Engineer: How does a small binder grip a site that mixes greasy side chains, charged groups and exposed backbone? The target is a GIY-YIG nuclease family protein from Alphaproteobacteria.

Target sequence: MTGYVEFEFDLPGALLVRLIEVLDGLGAVPLKNTTNLAAIPEEQGVYQLFLDDQLVYIGKTDADAGLHKRLSRHARKVMHRVGLDPARVSFKAVRVFVFTAVDLESDLIRHYGGVKAY

Starting minibinder, 82 residues: SNRGEAAFEELQRMIREARAMAERARRNGPSRDERRRLLDAMMEIHRRLKEAAPYLSRDQRRELERMFKAVVDLTVVPPPPQ

A model of the two together, with the target as the first chain:
């Protein structure tokens, strides 16, 4: 080991680090605001949901539903949930062009310490 | 060494090509096939970097890593500013 320079770059890890950097640099925006949802493209990516500024959910897109569809579904659920004020819910969303074989959603959940959905 | 110099030049070319793919994808929104081609290119670059690392100088490794990290960063797109 001494004198050997280990190549440290790890493609799945580099993607995760960058994704965390971008997410941490964003402010969450109200989910009920239709202008915020209209700005979200129907593209592949990941998103976070917050309740009173506490992270409660991490999700990713799949082949059938991009960011806009997924967040719109959550907005509809929140609007119809008895006992939940929709104004308390906010989100962050980030487009990601490449998903490696690594499960980015699980890695994000581990990084943020596990989240509860309420 | 000749092997190290050849690998360095080849990897620079591969990374520049992947960067161009990522930049086009940012402008145009990539198709499923374009995302797959970009992922394949990035995985091939990663594989070749690992193979070449013993033959590269520290400065060469650092430069290639910097170039490749820039490509990775292009593939994660924050929302447009308000």
């Amino acid at each position: 080991m001494t004198g050997y320079v280990e190549f440290e770059f790890d493609l799945p890890g580099a993607l995760l680090v960058r994704l965390i950097e971008v997410l941490d640099g964003l402010g969450a925006v109200p989910l009920k605001n239709t202008t915020n949802l209209a700005a979200i493209p129907e593209e592949q990516g990941v998103y976070q949901l917050f309740l009173d500024d506490q992270l409660v959910y991490i999700g990713k897109t799949d082949a059938d539903a991009g960011l806009h569809k997924r967040l719109s579904r959550h907005a509809r659920k929140v609007m119809h949930r008895v006992g939940l004020d929709p104004a308390r819910v906010s989100f962050k969303a980030v487009r990601v062009f490449v998903f490696t074989a690594v499960d980015l959603e699980s890695d994000l959940i581990r990084h943020y310490g596990g989240v509860k959905a309420y | 060494s000749n092997r190290g110099e050849a690998a360095f030049e080849e990897l620079q070319r591969m990374i520049r090509e992947a960067r161009a793919m990522a930049e086009r994808a940012r402008r145009n929104g990539p198709s499923r096939d374009e995302r797959r081609r970009l992922l394949d290119a990035m995985m091939e670059i990663h594989r070749r970097l690992k193979e070449a690392a013993p033959y590269l100088s520290r400065d060469q490794r650092r430069e290639l890593e910097r170039m490749f990290k820039a490509v990775v960063d292009l593939t994660v797109v924050p929302p447009p500013p308000q």

Analyst: It has to cover nonpolar surface without stranding polar groups. This design does so with three helices and a short strand that pairs with the target's backbone. All structures and outcomes here are model predictions, so experiments might show something different. Each step makes one swap in the template, the best binder so far, and is judged against it.

Engineer: Which direction does binding move with V76I, in the binder's strand?

Analyst: Upward, in the prediction. Valine rests against target R18, L19 and V22. Isoleucine keeps those and also reaches L15 and V96. Its extra carbon probably fills nonpolar space while preserving the branched shape that suits a strand. V76I enters the template.

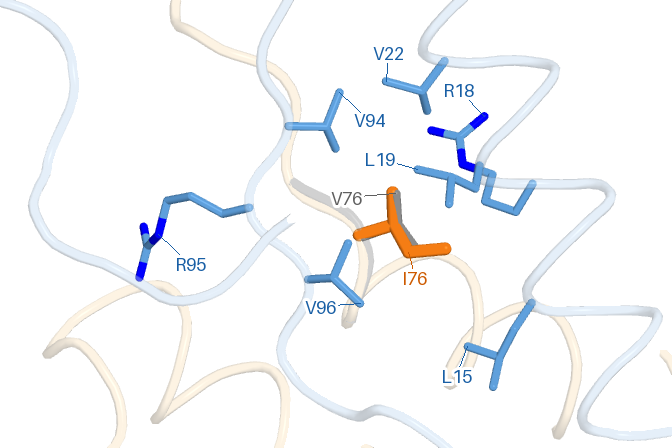
V76I beside target L15, R18, L19, V22 and V96, with the old side chain gray, the new one orange and target residues blue. Each close-up shows one of several predicted models, with close polar atoms joined by dashes; some don't hold up in repeat predictions, and the text doesn't count them.

Engineer: Does R26T, in helix 1, leave binding intact?

Analyst: No, it impairs predicted binding. Both residues touch target F97, but threonine is shorter and less comfortable in a helix. Binder K50 also loses target F7, and I76 loses target V96, suggesting a shift in the overall fit. R26 stays.

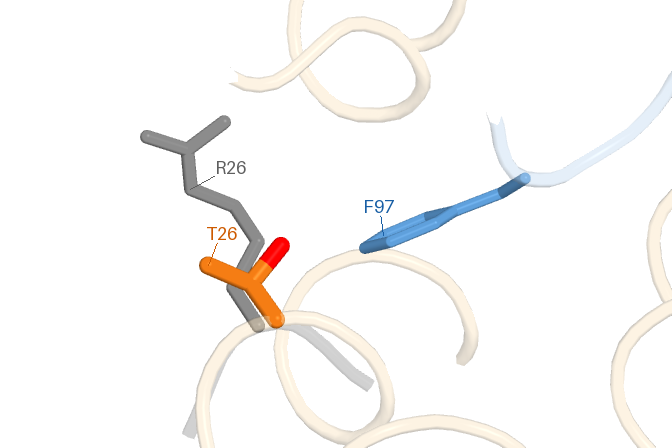
R26T with target F97.

Engineer: Predict the consequence of R35Y, in helix 2, for target engagement.

Analyst: Probably much weaker engagement. Arginine lies against target F97, whereas the tyrosine variant has no reliably placed complex to inspect. A rigid ring may be a poor substitute for a long, flexible chain here. We keep R35.

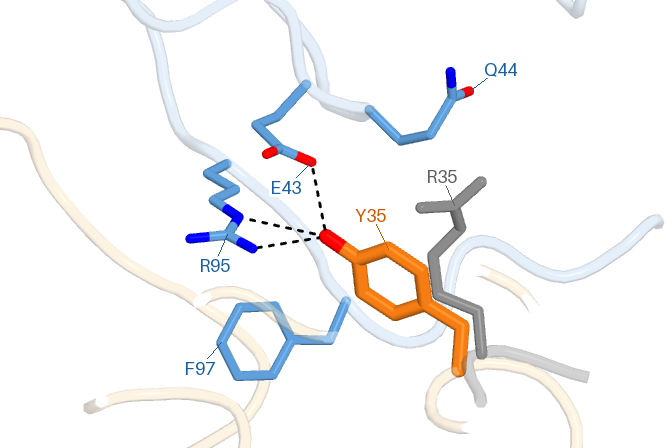
R35Y with target E43, Q44, R95 and F97.

Engineer: Might D73E, in helix 3, make this a weaker binder?

Analyst: Yes, far weaker by prediction. Aspartate touches target R18 and forms a salt bridge with it. Glutamate keeps the charge and the contact but loses the bridge. Its extra length may be awkward here, though the lost bridge need not be the cause. D73 remains.

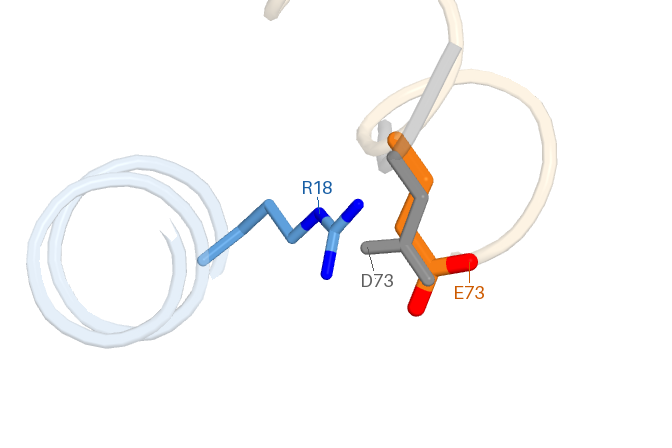
D73E with target R18.

Engineer: Which way does binding move with P30Y, in the loop between helices 1 and 2?

Analyst: Steeply downward, the model says. Proline sits against target F97; with tyrosine, the binder's placement becomes uncertain. Losing proline's backbone restraint could unsettle the loop, but that is an inference. The swap is dropped.

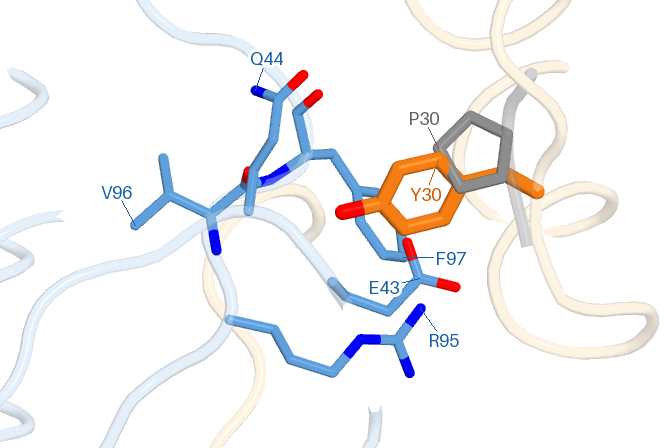
P30Y with target E43, Q44, R95, V96 and F97.

Engineer: Does binding survive L74F, in helix 3?

Analyst: No, it is predicted to suffer badly. Either residue only grazes target F97, and the one contact lost is between binder E65 and target F7. That hardly explains so large a fall. Perhaps the ring disturbs the binder's own packing, and leucine stays.

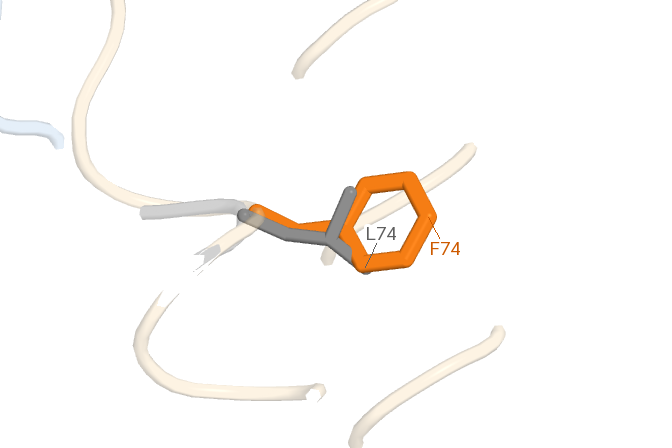
L74F, with no target residue near enough to be drawn.

Engineer: What do you predict for engagement with P30N?

Analyst: Probably much weaker engagement. Asparagine still touches target F97, and binder V77 even gains contact with target R95. Since a large aromatic and a small polar replacement both fare poorly, proline's control of the loop shape is the likelier requirement. P30 is retained.

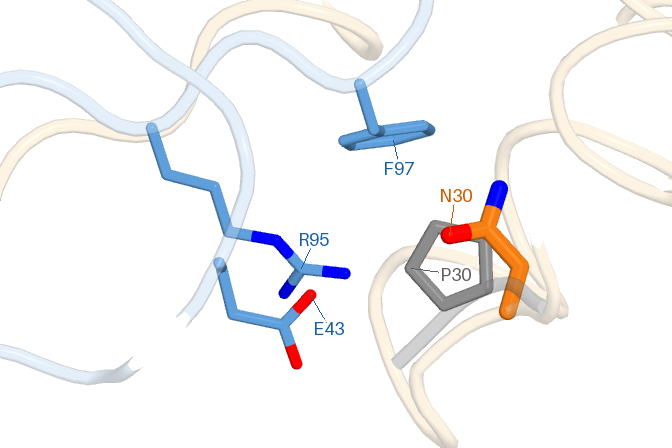
P30N with target E43, R95 and F97.

Engineer: Can you tell me whether M42I, in helix 2, weakens the binder?

Analyst: Yes, the expected binding is far weaker. Both side chains meet target L11 and V98, but the surroundings rearrange. Binder R61 and V77 pick up target V5 and R95, while K50 loses target F7, V72 loses target A14, and D73 loses its bridge to target R18. Flexible methionine probably fits where a branch near the backbone does not, so it stays.

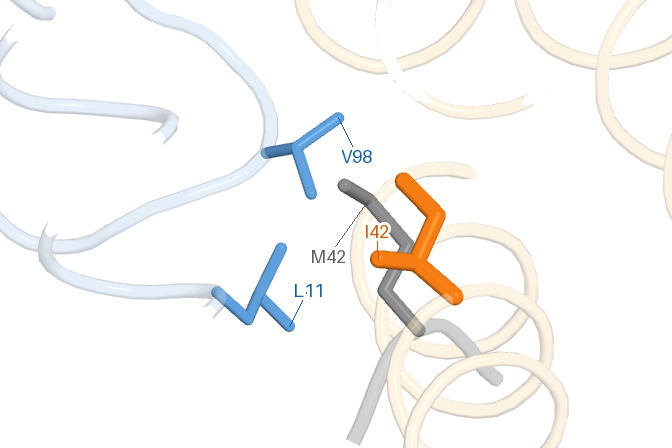
M42I with target L11 and V98.

Engineer: Which direction does binding take with H46F, also in helix 2?

Analyst: Sharply downward, as modelled. Histidine touches target F7, D10 and L11 and hydrogen-bonds to the backbone of F9 and L11. Phenylalanine keeps the packing and adds target P12, but its ring cannot make those bonds. Binder E65 gains a bond to the target's F9 backbone, apparently without compensating. The template keeps H46.

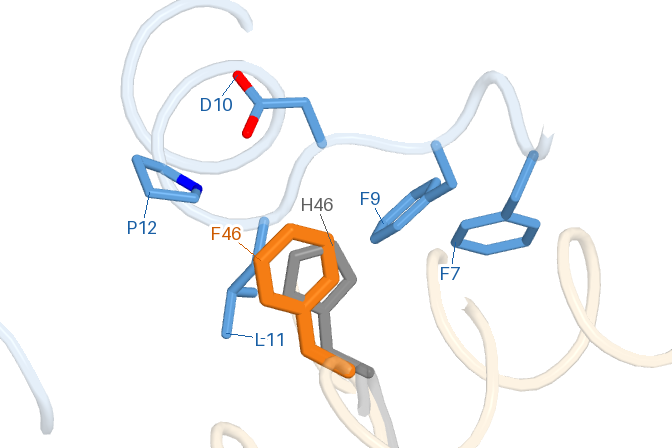
H46F with target F7, F9, D10, L11 and P12.

Engineer: Does P79L, in the binder's tail, leave binding intact?

Analyst: Yes, and it improves predicted binding. Proline touches target L26. Leucine instead meets target P41, A93 and R95 and forms a backbone hydrogen bond with A93. Unlike proline, it has a backbone NH to offer, which plausibly extends the strand pairing. Binder P78 takes over target L26, though I76 loses target V96. P79L joins the template.

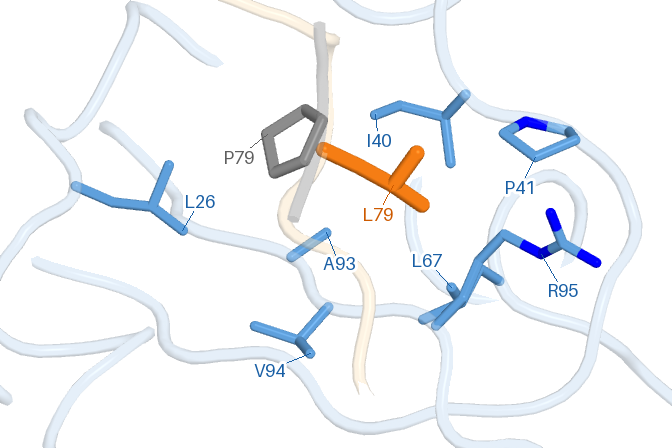
P79L with target L26, I40, P41, A93 and R95.

Engineer: Predict what D73A does to target engagement.

Analyst: Probably no real change. Alanine still touches target R18 without a salt bridge, and binder H46 gains contact with target F9. The bridge therefore looks dispensable, at least in this template, and glutamate's trouble may have been its length. With no clear gain, D73 stays.

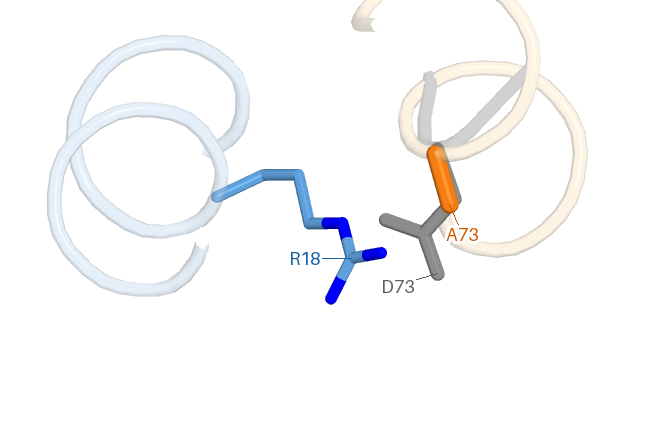
D73A with target R18.

Engineer: I wonder whether R35S makes this a weaker binder.

Analyst: Yes, much weaker in the prediction. Serine trades arginine's packing on target F97 for a hydrogen bond to that residue's backbone. Binder H46 gains target F9, but L38 loses target F97 and V72 loses target A14. Taken with tyrosine, this suggests that arginine's long, pliable chain is hard to replace. R35 remains.

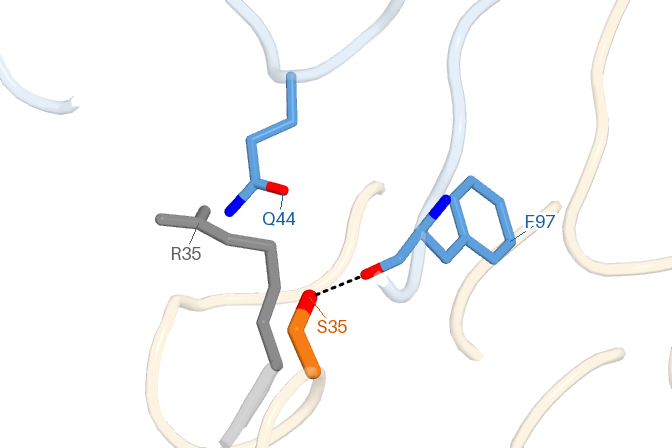
R35S with target Q44 and F97.

Engineer: Where does binding go with K69V, in helix 3?

Analyst: Far downward, by prediction. Lysine and valine both touch target F9. Elsewhere, binder T75 gains target V98, while L38 and L39 lose target F97 and T100. Valine favors helices less and may disturb how this one sits, but the local contact doesn't explain the result. Lysine is kept.

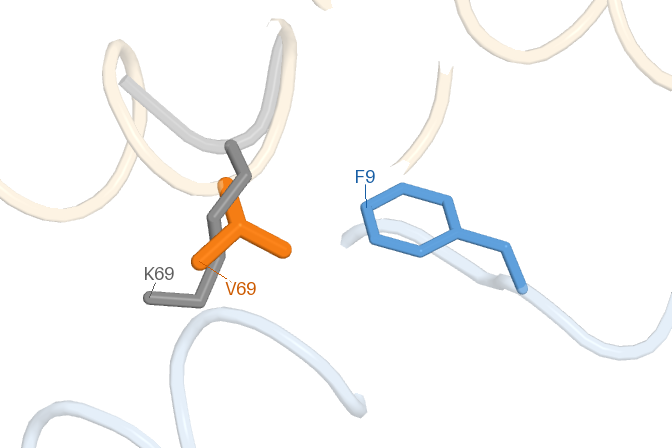
K69V with target F9.

Engineer: Does H46W leave binding intact?

Analyst: Yes, and the model has it improving. In this template, histidine touches target D10 and L11 and bonds to the L11 backbone. Tryptophan keeps both contacts, adds P12 and bonds to the F9 backbone instead. Phenylalanine also reached P12, so the advantage probably lies in combining a broad ring with an NH donor. H46W is carried forward.

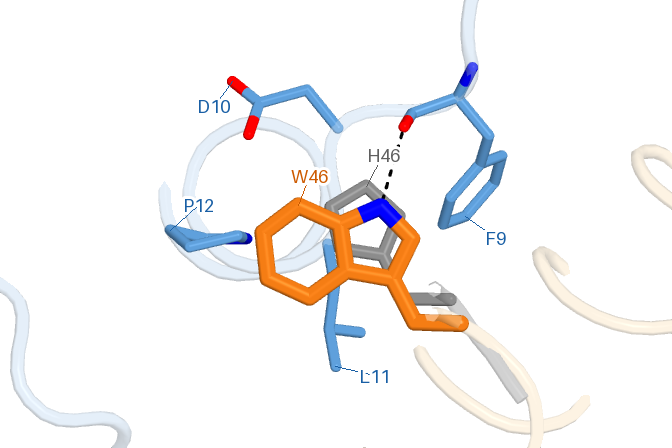
H46W with target F9, D10, L11 and P12.

Engineer: What consequence do you expect from F68R, in helix 3?

Analyst: Probably much weaker engagement. Phenylalanine nestles against target F9 and L11, while arginine only brushes E8. Binder W46 loses its hydrogen bond and its contact with target P12, and E65 loses target F9. New bonds from the backbone of binder A25 and R26 to target R95 don't rescue it. A charge seems ill suited to this greasy patch, so F68 stays.

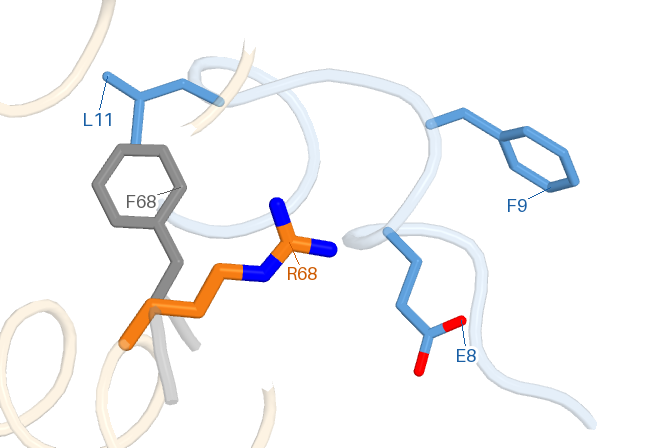
F68R with target E8, F9 and L11.

Engineer: Would R58E, also in helix 3, make it a weaker binder?

Analyst: Not weaker, just about equivalent in the model. Neither residue holds a lasting contact with the target, which probably explains why reversing the charge matters so little. Binder L79 gains target V94 without evident benefit. The template is unchanged.

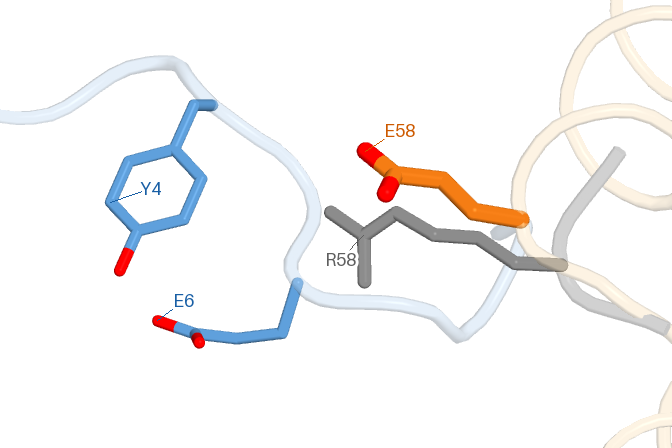
R58E with target Y4 and E6.

Engineer: Which direction does binding move with L79P?

Analyst: Downward, the prediction says. Leucine here touches target I40, P41, A93 and R95 and bonds to the A93 backbone. Proline gives all that up and returns to target L26, which binder P78 loses. Binder R35 gains target Q44, but the reversal supports leucine's value, and L79 stays.

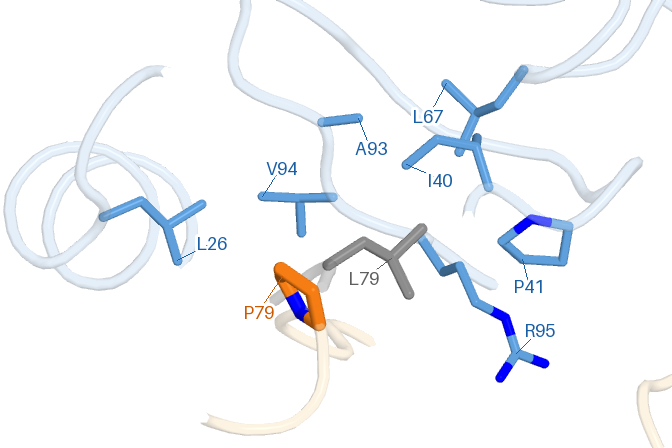
L79P with target L26, I40, P41, A93 and R95.

Engineer: Is binding left intact by L79M?

Analyst: Yes, essentially untouched in the prediction. Methionine misses target I40 but keeps P41, A93, R95 and the backbone bond, while binder R35 gains target Q44. Either nonpolar chain seems adequate when the backbone can pair. We keep leucine.

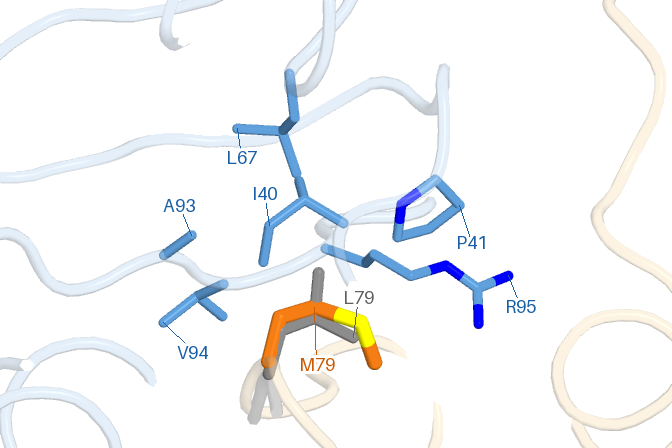
L79M with target I40, P41, A93 and R95.

Engineer: Which design comes out best overall?

Analyst: The one carrying V76I, P79L and H46W. It is predicted to bind far better than the start, with a confidently modelled interface.

Its sequence is: SNRGEAAFEELQRMIREARAMAERARRNGPSRDERRRLLDAMMEIWRRLKEAAPYLSRDQRRELERMFKAVVDLTIVPLPPQ

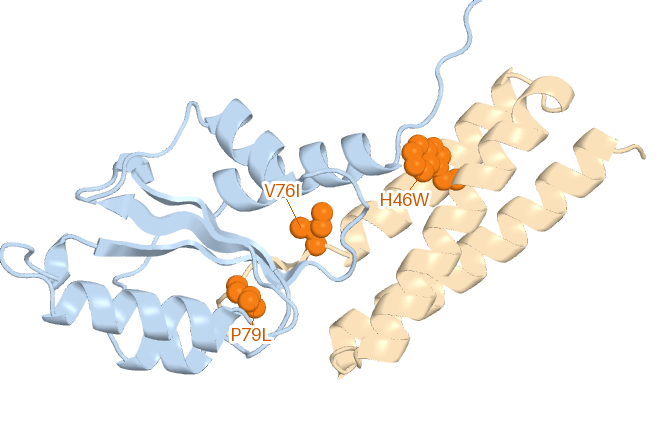
The whole final complex, with the target pale blue, the binder pale orange and the side chains that differ from the start as orange spheres.

Engineer: So what does this target want from a binder?

Analyst: The predictions favor nonpolar packing backed by hydrogen bonds to the target's backbone. Binder T75, V77 and L79 pair with target F97, R95 and A93. Along that stretch, position 76 prefers isoleucine to valine against the target's helix, and 79 takes leucine or methionine over proline.

Near target F9 to P12, the models favor a large ring with a hydrogen-bond donor at binder position 46, phenylalanine at 68 and flexible methionine at 42. Around target F97, they favor keeping binder R26, P30 and R35. Charge looks optional at binder position 73 and reversible at 58.

The swaps to avoid, on these predictions, put a donor-free ring at 46, arginine at 68, glutamate at 73, phenylalanine at 74, or a side chain branched near the backbone at helix positions 26, 42 and 69. Several of those keep their local contacts, so touching the same target residues is no assurance of an equally good fit.